# Substitutions in an antibody Fv directed at a DUF4275 family protein

The target was a DUF4275 family protein from an unclassified Exiguobacterium: MEQLIRQLTFKRVGVTLVESGGRLLRERWRNTFLDEGRQVRPFLWEQLLESDVKGTKADDAFNRAKTWKCYLFFESSTDIAILDFSQSKLVKRSDFVVWESEYADLYIVDEHMTWTYVVPHEQEYGPYFIKRIKGEPK

The starting binder was an antibody Fv: VH: QVQLQQSGGGLVQPGGSMKIFCAASGFTFKFADMDWVRQSPEKGLEWVAEIQNKINDYETYYAESVKGRFTITRDDSKSRMSLQMNSLRAEDTGIYYCSGYTGDVTYWGQGTTVTVSS VL: DIQLTQTPLSLPVSLGDQASISCRSSQSRLIIILIKFLHWYLQKPGQSPKLLIYKASNRASGVPDRFSGSGSGTDFTLKISSVEAEDLGVYFCSQDLGPITFGGGTKLEIK

The predicted pose of the binder on its target:
């Protein structure tokens, strides 16, 4: 976690650690962005709804969508954070890559669950950007 | 044990250029973020630059006072970091330390004196 | 950038006295995590800074237990329970959350 926070701080991203709510946040995210037909796969990022916005296109979409209040959560850790991008530099995938395995798969979502930015630990996959509007068919 | 051995430095005229070096041993250099910090009587300890490791694409960051004039680089195969300093000014005079961060502990070199004077 | 303000600038002591040095951060937004990135150094004349306390309260290898660090939020303290001659020098706090910043230093010296 400390390495990630340092990298984000160099990009002027505000980071606030949150003591609880990670389970509830993860469940809301799952209900919004996962394909039910893919739930047999081991990682949340393998279960995502299909998206053609990936790689550097996902970085660009994320930079246009990021706000002063985004949630950060992980595959293997119950830690969560609030991220403030209002004064940040442009970001890219490498700003979110860490050696610590419990933080290596990460998920960013806006306050209202309208989009998510997803960084898998495996370099050949993602990042992914998925946009959803409440009530819209999956 | 961990050693950060510095070299280079000395006297240079204003507007001149200089390159200083930091050679590392005793830890896994490729996993470290590497920094330059300088010390002067007027400003005390002042961060100058950082170069991050390979997983962050060797991203570089500079203090505003040196941006555009200084270039930090690294060579992981030689466990070496360098600072190229161009368009030197009197206010760049000081003792330059290299430091390395591995997530737990920060290591420091012995310091290299850079004097910018006519 | 995070500014660190140290007090006092000079701390005259007698050997055997307790000493206390304060470091205050300008950063209020990252208070909970700053404790993980705040460190203390001792610099003796002609030497580089040497790590004394890391992550606010952990003594570095070889540091005597008369040194202790504490703090939370934006306020951090270094204490020396009984000052010895080898403790004299300039103490710096630092933070390495992003761009590294340092306190202005506190000179521990004999009265």
């Amino acid at each position: 976690m400390e390495q990630l926070i340092r990298q984000l701080t160099f990009k002027r991203v505000g980071v606030t650690l949150v003591e609880s709510g990670g389970r509830l946040l993860r469940e809301r995210w799952r209900n919004t962005f996962l394909d039910e037909g893919r739930q047999v796969r081991p990682f949340l990022w393998e279960q995502l709804l299909e998206s053609d916005v990936k790689g550097t296109k996902a970085d660009d979409a994320f930079n246009r969508a990021k706000t002063w209040k985004c949630y950060l959560f992980f595959e293997s850790s119950t830690d969560i954070a609030i991220l403030d991008f209002s004064q940040s530099k442009l970001v890219k995938r490498s700003d979110f890559v860490v050696w610590e395995s419990e933080y290596a798969d990460l998920y960013i979502v806006d306050e209202h669950m309208t989009w998510t930015y997803v960084v898998p630990h495996e370099q050949e996959y993602g990042p992914y950007f998925i946009k959803r509007i409440k009530g819209e068919p999956k | 044990q961990v050693q950060l051995q510095q070299s280079g430095g000395g006297l240079v005229q204003p507007g001149g250029s200089m390159k200083i070096f930091c050679a590392a041993s005793g830890f896994t250099f490729k996993f470290a973020d590497m920094d330059w910090v300088r010390q002067s009587p007027e400003k005390g300890l002042e961060w100058v630059a950082e170069i991050q490791n390979k997983i962050n694409d060797y991203e570089t960051y500079y203090a505003e006072s040196v941006k555009g004039r200084f270039t930090i680089t690294r060579d992981d195969s030689k466990s070496r970091m360098s600072l190229q300093m161009n368009s030197l000014r009197a206010e760049d005079t000081g003792i330059y330390y290299c430091s390395g961060y591995t997530g737990d502990v920060t290591y420091w070199g012995q310091g290299t004196t850079v004097t910018v004077s006519s | 950038d995070i500014q660190l303000t140290q007090t006092p600038l000079s701390l005259p002591v007698s050997l055997g006295d307790q000493a206390s040095i304060s470091c205050r951060s300008s950063q209020s937004r990252l208070i909970i995590i700053l404790i993980k990135f705040l460190h203390w150094y001792l610099q003796k004349p002609g030497q580089s800074p040497k790590l004394l306390i890391y992550k606010a309260s952990n003594r570095a290898s070889g540091v005597p237990d008369r040194f202790s660090g504490s703090g939370s939020g934006t306020d951090f303290t270094l204490k020396i329970s009984s000052v010895e001659a080898e403790d004299l020098g300039v103490y710096f706090c630092s933070q390495d959350l992003g761009p590294i910043t340092f306190g202005g230093g506190t000179k521990l010296e004999i009265k």

The site comprised a target helix spanning Glu2 to Lys11, a strand from Val15 to Leu17, and a helix-and-loop segment from Lys92 to Trp99. Target Arg6 formed salt bridges with heavy-chain Asp33 and Glu50, while target Phe10 lay among heavy-chain Trp47, Glu50 and Tyr61 and light-chain Pro99. Numbering is sequential along each chain and follows no antibody scheme. All structures were computed, and each effect came from comparing predicted interfaces, with nothing measured.

## Heavy-chain p.Gly103Val

There was reason to expect that heavy-chain p.Gly103Val made binding neither stronger nor weaker. Neither residue held a steady target contact from this CDR-H3 position, so the added bulk apparently had nothing to engage. The parent sequence, meaning the best design so far, was retained.

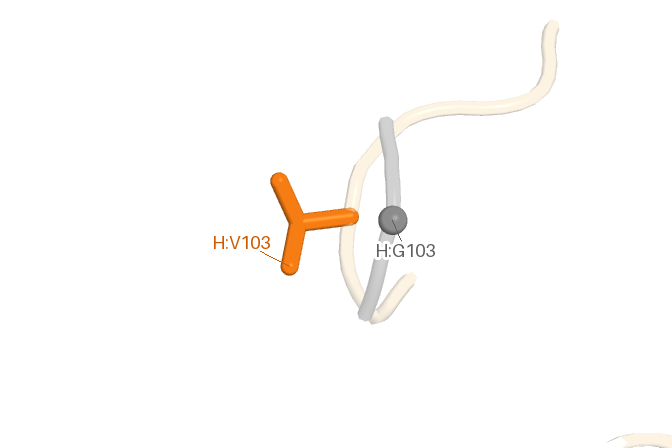
Heavy-chain p.Gly103Val is shown with the old residue gray and the new orange; target residues, blue in close-ups, are too distant to appear. Dashes in these pictures mark polar contacts in a single prediction; the text follows the consensus of the predictions, so the two can differ.

## Heavy-chain p.Asn56Gln

Heavy-chain p.Asn56Gln probably made no difference to predicted binding. In CDR-H2, asparagine had hydrogen-bonded to target Gln7 and the backbones of target Ser94 and Val97. The longer glutamine still rested against Gln7 but kept only the bond to Val97, suggesting that the others contributed little. It was not adopted.

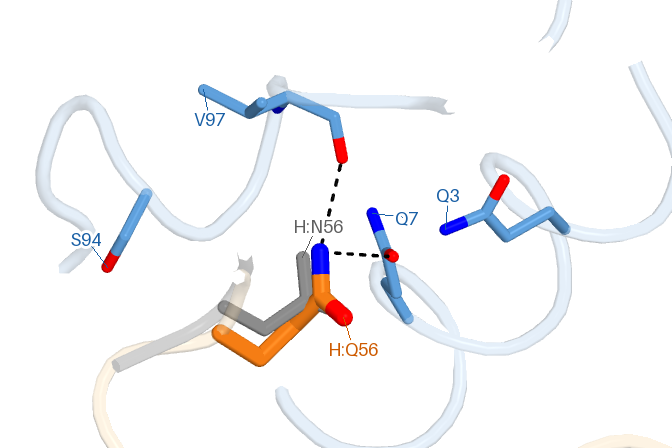
Heavy-chain p.Asn56Gln is shown with target Gln3, Gln7, Ser94 and Val97.

## Light-chain p.Gly98Val/p.Pro99Glu

Assuming the binder acquired light-chain p.Gly98Val/p.Pro99Glu, the complex was predicted to be far less stable. In CDR-L3, Gly98 had grazed target Arg6, Thr9 and Phe10, and Pro99 had lain against the Phe10 ring. The variant could not be placed reliably and was discarded. Crowding by valine and a charge beside the ring were both plausible causes.

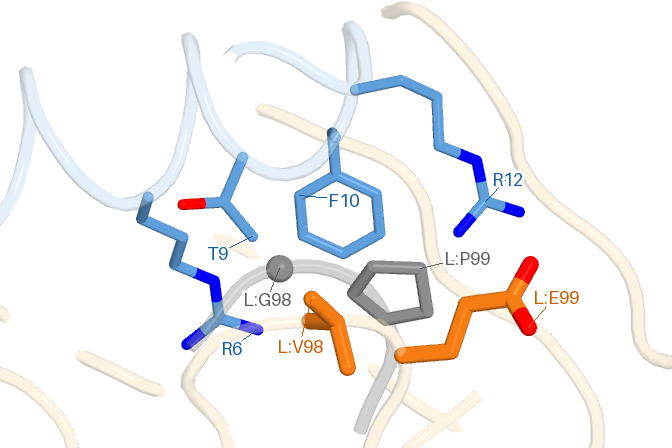
Light-chain p.Gly98Val/p.Pro99Glu is shown with target Arg6, Thr9, Phe10 and Arg12.

## Light-chain p.Asp96Asn

The light-chain p.Asp96Asn variant was predicted to bind more strongly than the parent sequence, and replaced it. This CDR-L3 residue hydrogen-bonded to target Arg6 through its own backbone both before and after losing its charge. Elsewhere, heavy-chain Asn56 lost its hydrogen bonds to the target. The contacts did not explain the gain.

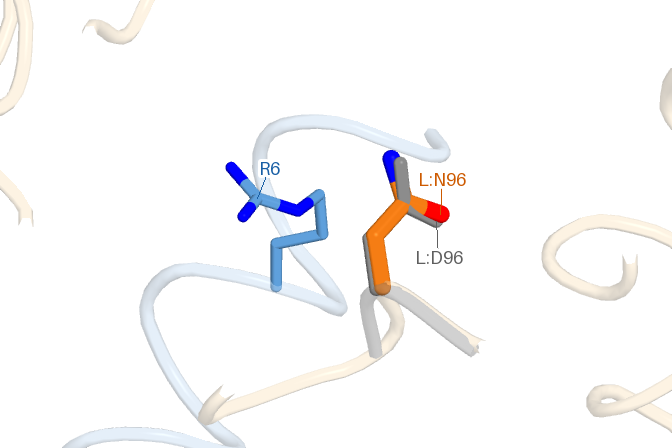
Light-chain p.Asp96Asn is shown with target Arg6.

## Heavy-chain p.Tyr101Leu

What heavy-chain p.Tyr101Leu did to modelled binding was leave it about as it was. Leucine, like tyrosine, leaned on target Arg6 from CDR-H3, implying that an aromatic ring was dispensable. The hydrogen bonds of heavy-chain Asn56 returned without evident benefit, and the parent sequence stood.

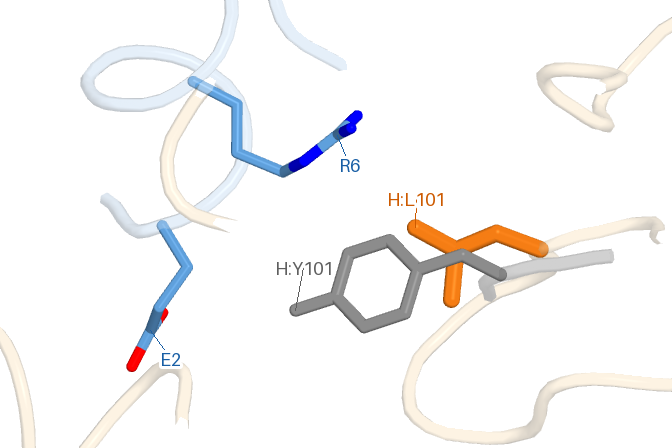
Heavy-chain p.Tyr101Leu is shown with target Glu2 and Arg6.

## Heavy-chain p.Asp57Ser/light-chain p.Phe37Tyr

There was reason to expect that heavy-chain p.Asp57Ser/light-chain p.Phe37Tyr made binding far weaker. In CDR-L1, Phe37 had covered target Glu2, Ile5 and Arg6. Tyrosine hydrogen-bonded to the Glu2 backbone but gave up Ile5 and Arg6, perhaps a poor exchange of packing for polarity. Heavy-chain residue 57, in CDR-H2, made only marginal contact in either form. The effects were not separated, and both substitutions were dropped.

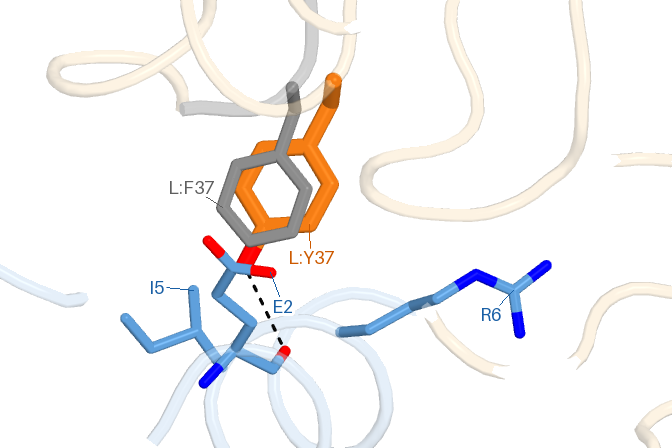
Light-chain p.Phe37Tyr is shown with target Glu2, Ile5 and Arg6.

## Light-chain p.Ile33Tyr/p.Lys36Val

Light-chain p.Ile33Tyr/p.Lys36Val probably impaired binding, as modelled. In CDR-L1, tyrosine preserved the contacts of isoleucine with target Val15 and Leu17, reached target Ile5, and hydrogen-bonded to the Leu17 backbone. Valine still touched target Glu2 but removed a positive charge beside that acid, which may have outweighed the new contacts. Neither was kept.

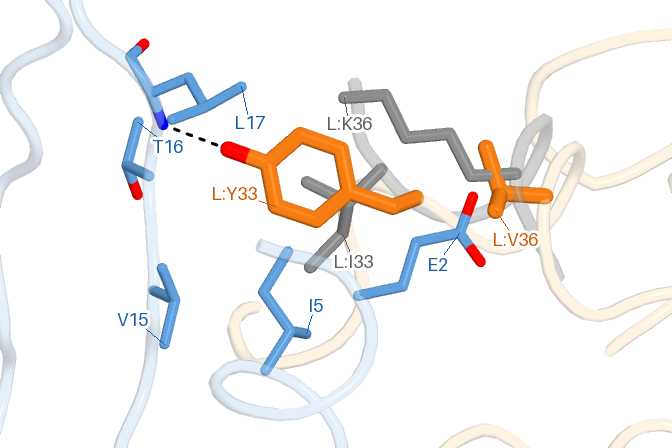
Light-chain p.Ile33Tyr/p.Lys36Val is shown with target Glu2, Ile5, Val15, Thr16 and Leu17.

## Heavy-chain p.Tyr101Leu/light-chain p.Ile32Thr

With heavy-chain p.Tyr101Leu/light-chain p.Ile32Thr, the complex was expected to be more stable, and both were carried forward. In CDR-L1, Ile32 had touched only target Leu17. Threonine also met target Thr16 and hydrogen-bonded to the Leu17 backbone, as suits a small hydroxyl side chain beside a strand. Light-chain Lys36 gained a salt bridge with target Glu2. Leucine, still against target Arg6, had been neutral alone, so threonine likely supplied the gain.

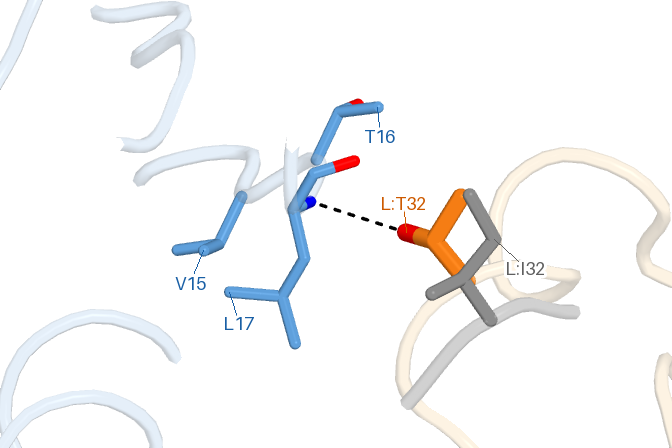
Light-chain p.Ile32Thr is shown with target Val15, Thr16 and Leu17.

## Light-chain p.Phe37Tyr/p.Gly98Ser

The light-chain p.Phe37Tyr/p.Gly98Ser variant was a far weaker predicted binder than the parent sequence, which was retained. Tyrosine again bonded to the target Glu2 backbone, this time preserving the helix packing, while serine pressed against target Thr9 and Phe10. However, light-chain Thr32 lost its hold on target Leu17. Added bulk against the helix may have displaced CDR-L1, through either substitution.

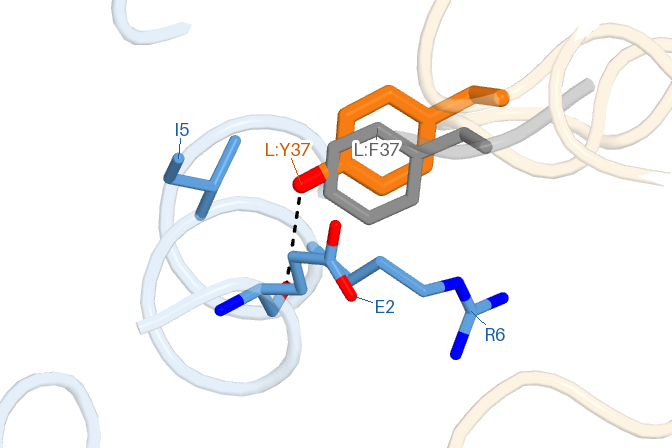
Light-chain p.Phe37Tyr is shown with target Glu2, Ile5 and Arg6.

## Heavy-chain p.Phe31Val

The effect of heavy-chain p.Phe31Val was to leave computed binding essentially unchanged. Both side chains met target Trp99 from CDR-H1, so that contact apparently did not require a second aromatic ring. Valine was not carried forward.

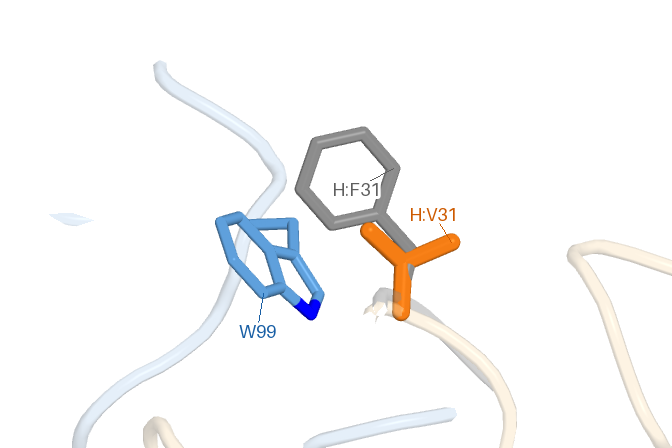
Heavy-chain p.Phe31Val is shown with target Trp99.

## Heavy-chain p.Gln52Tyr/p.Ile55Ser

There was reason to expect much weaker binding from heavy-chain p.Gln52Tyr/p.Ile55Ser. In CDR-H2, Gln52 had skirted target Arg6, Gln7 and Phe10, while Ile55 had nestled against target Val97, Val98 and Trp99. No dependable arrangement emerged, and the pair was rejected. Tyrosine may have crowded the helix, or small, polar serine may have left the hydrophobic loop uncovered.

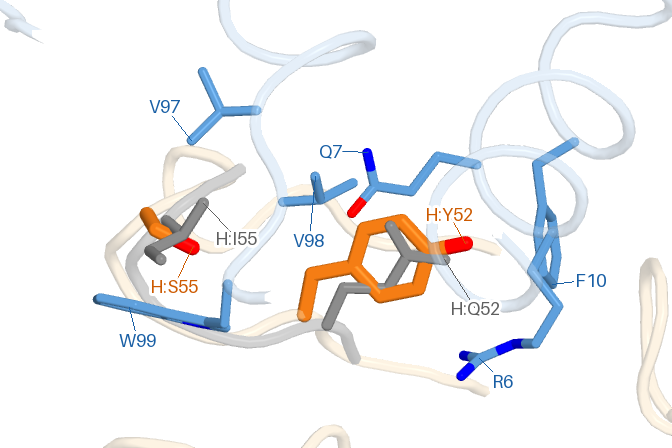
Heavy-chain p.Gln52Tyr/p.Ile55Ser is shown with target Arg6, Gln7, Phe10 and Val97 to Trp99.

## Heavy-chain p.Asp57Tyr/light-chain p.Leu97Glu

Heavy-chain p.Asp57Tyr/light-chain p.Leu97Glu probably impaired binding, and by a large predicted margin. The formerly marginal heavy-chain position now contacted target Ser94 and hydrogen-bonded to target Gln123. In CDR-L3, glutamate kept the contact of leucine with target Thr9 but brought a charge against nonpolar target Ile5. Heavy-chain Glu59 lost its salt bridge to target Lys11, and light-chain Thr32 its bond to the strand, suggesting a wider disturbance. Both substitutions were discarded.

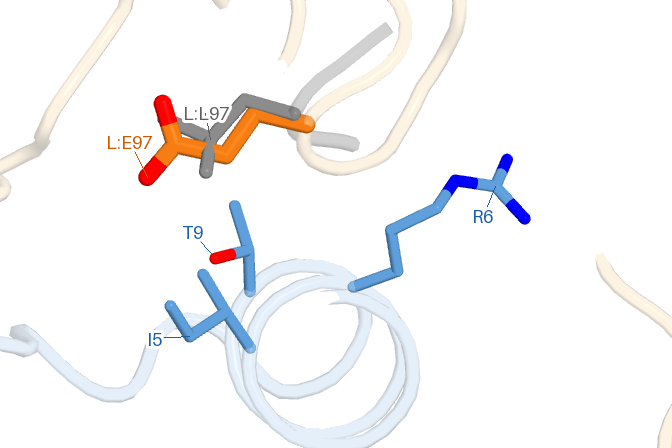
Light-chain p.Leu97Glu is shown with target Ile5, Arg6 and Thr9.

## Heavy-chain p.Glu59Trp/light-chain p.Phe37Tyr

Assuming the binder acquired heavy-chain p.Glu59Trp/light-chain p.Phe37Tyr, a much less stable complex was expected. In CDR-H2, Glu59 had formed salt bridges with target Lys11 and Lys92, which neutral tryptophan could not replace. Tyrosine again added a hydroxyl to the ring facing the target helix. Either could have been costly, but the variant's placement was too uncertain to interpret. The parent sequence stood.

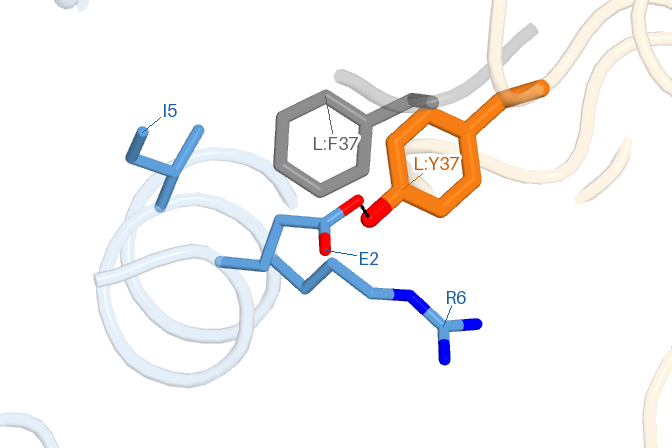
Light-chain p.Phe37Tyr is shown with target Glu2, Ile5 and Arg6.

## Heavy-chain p.Ile55Thr/light-chain p.Pro99Val

The heavy-chain p.Ile55Thr/light-chain p.Pro99Val variant was modelled as a weaker binder than the parent sequence and was set aside. Threonine retained target Val97 and Val98 but lost Trp99, while valine only brushed target Phe10, where proline had fitted closely. Looser packing on either aromatic residue could have accounted for the decline.

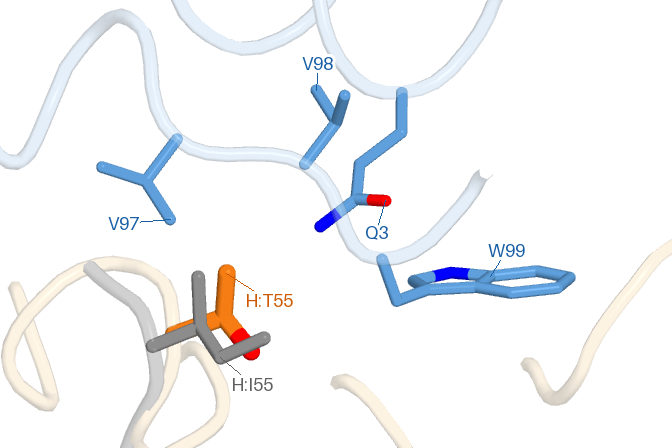
Heavy-chain p.Ile55Thr is shown with target Gln3, Val97, Val98 and Trp99.

## Light-chain p.Phe37Leu/p.Gly98Pro

What light-chain p.Phe37Leu/p.Gly98Pro did to predicted binding was weaken it greatly. The smaller leucine kept target Glu2 but lost Ile5 and Arg6. Proline bore on target Arg6, Thr9 and Phe10, which glycine had scarcely reached, and the Arg6 salt bridge with heavy-chain Asp33 gave way to one with heavy-chain Asp35. The pair seemingly disturbed the seating of the helix and was not kept.

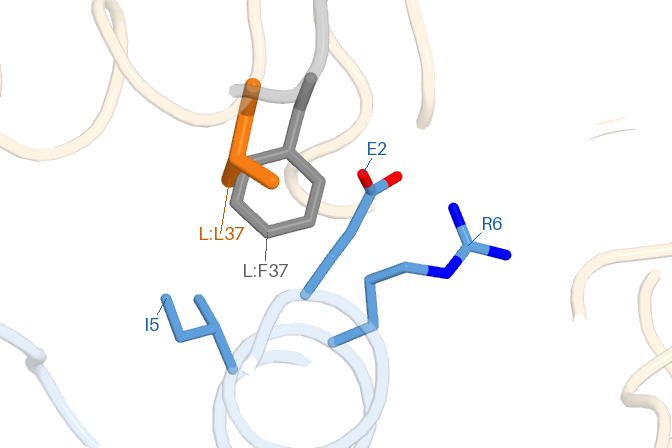
Light-chain p.Phe37Leu is shown with target Glu2, Ile5 and Arg6.

## Heavy-chain p.Phe31Lys/light-chain p.Leu97Ile

There was reason to expect that heavy-chain p.Phe31Lys/light-chain p.Leu97Ile made binding stronger, and both were adopted. Lysine maintained the contact with target Trp99, as isoleucine did with target Thr9, and heavy-chain Asp57 settled against target Ser94. A cation can pair favorably with a tryptophan ring, and altered branching might have suited the helix, but the largely unchanged contacts singled out neither substitution.

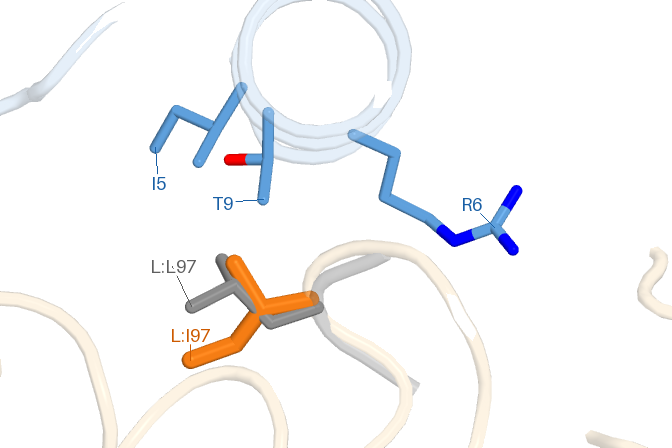
Light-chain p.Leu97Ile is shown with target Ile5, Arg6 and Thr9.

## The resulting design and the target's preferences

The best design combined heavy-chain p.Phe31Lys/p.Tyr101Leu with light-chain p.Ile32Thr/p.Asp96Asn/p.Leu97Ile. Its interface was confidently modelled, and its predicted binding far exceeded that of the start.

Its sequence was: VH: QVQLQQSGGGLVQPGGSMKIFCAASGFTFKKADMDWVRQSPEKGLEWVAEIQNKINDYETYYAESVKGRFTITRDDSKSRMSLQMNSLRAEDTGIYYCSGLTGDVTYWGQGTTVTVSS VL: DIQLTQTPLSLPVSLGDQASISCRSSQSRLITILIKFLHWYLQKPGQSPKLLIYKASNRASGVPDRFSGSGSGTDFTLKISSVEAEDLGVYFCSQNIGPITFGGGTKLEIK

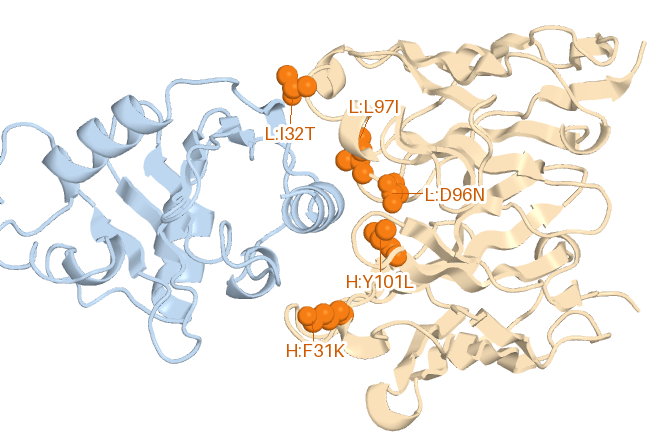
The whole final complex is shown with the target pale blue, the binder pale orange and side chains differing from the start as orange spheres.

Along the target helix, the predictions favored designs that matched its charges, although these pairings were never tested singly: acidic heavy-chain Asp33 and Glu50 for target Arg6, heavy-chain Glu59 for target Lys11 and nearby Lys92, and basic light-chain Lys36 and Lys55 for target Glu2. They also favored close nonpolar packing, with light-chain Phe37 on the helix, heavy-chain Ile55 on target Val97 to Trp99, and heavy-chain Trp47 and Tyr61 joining light-chain Pro99 around target Phe10.

The preferred light chain offered the target strand a small hydroxyl side chain at position 32, and had a neutral amide at 96, an aliphatic residue at 97 and glycine at 98. Heavy-chain positions 31, 56, 101 and 103 tolerated the alternatives tried.

On the evidence of paired substitutions only, the predictions disfavored replacing light-chain Phe37, enlarging light-chain Gly98, placing glutamate at light-chain 97 or 99, making heavy-chain Ile55 smaller and polar, and removing the charge of heavy-chain Glu59 or light-chain Lys36. Additional hydrogen bonds did not rescue variants that disturbed this packing and charge pairing.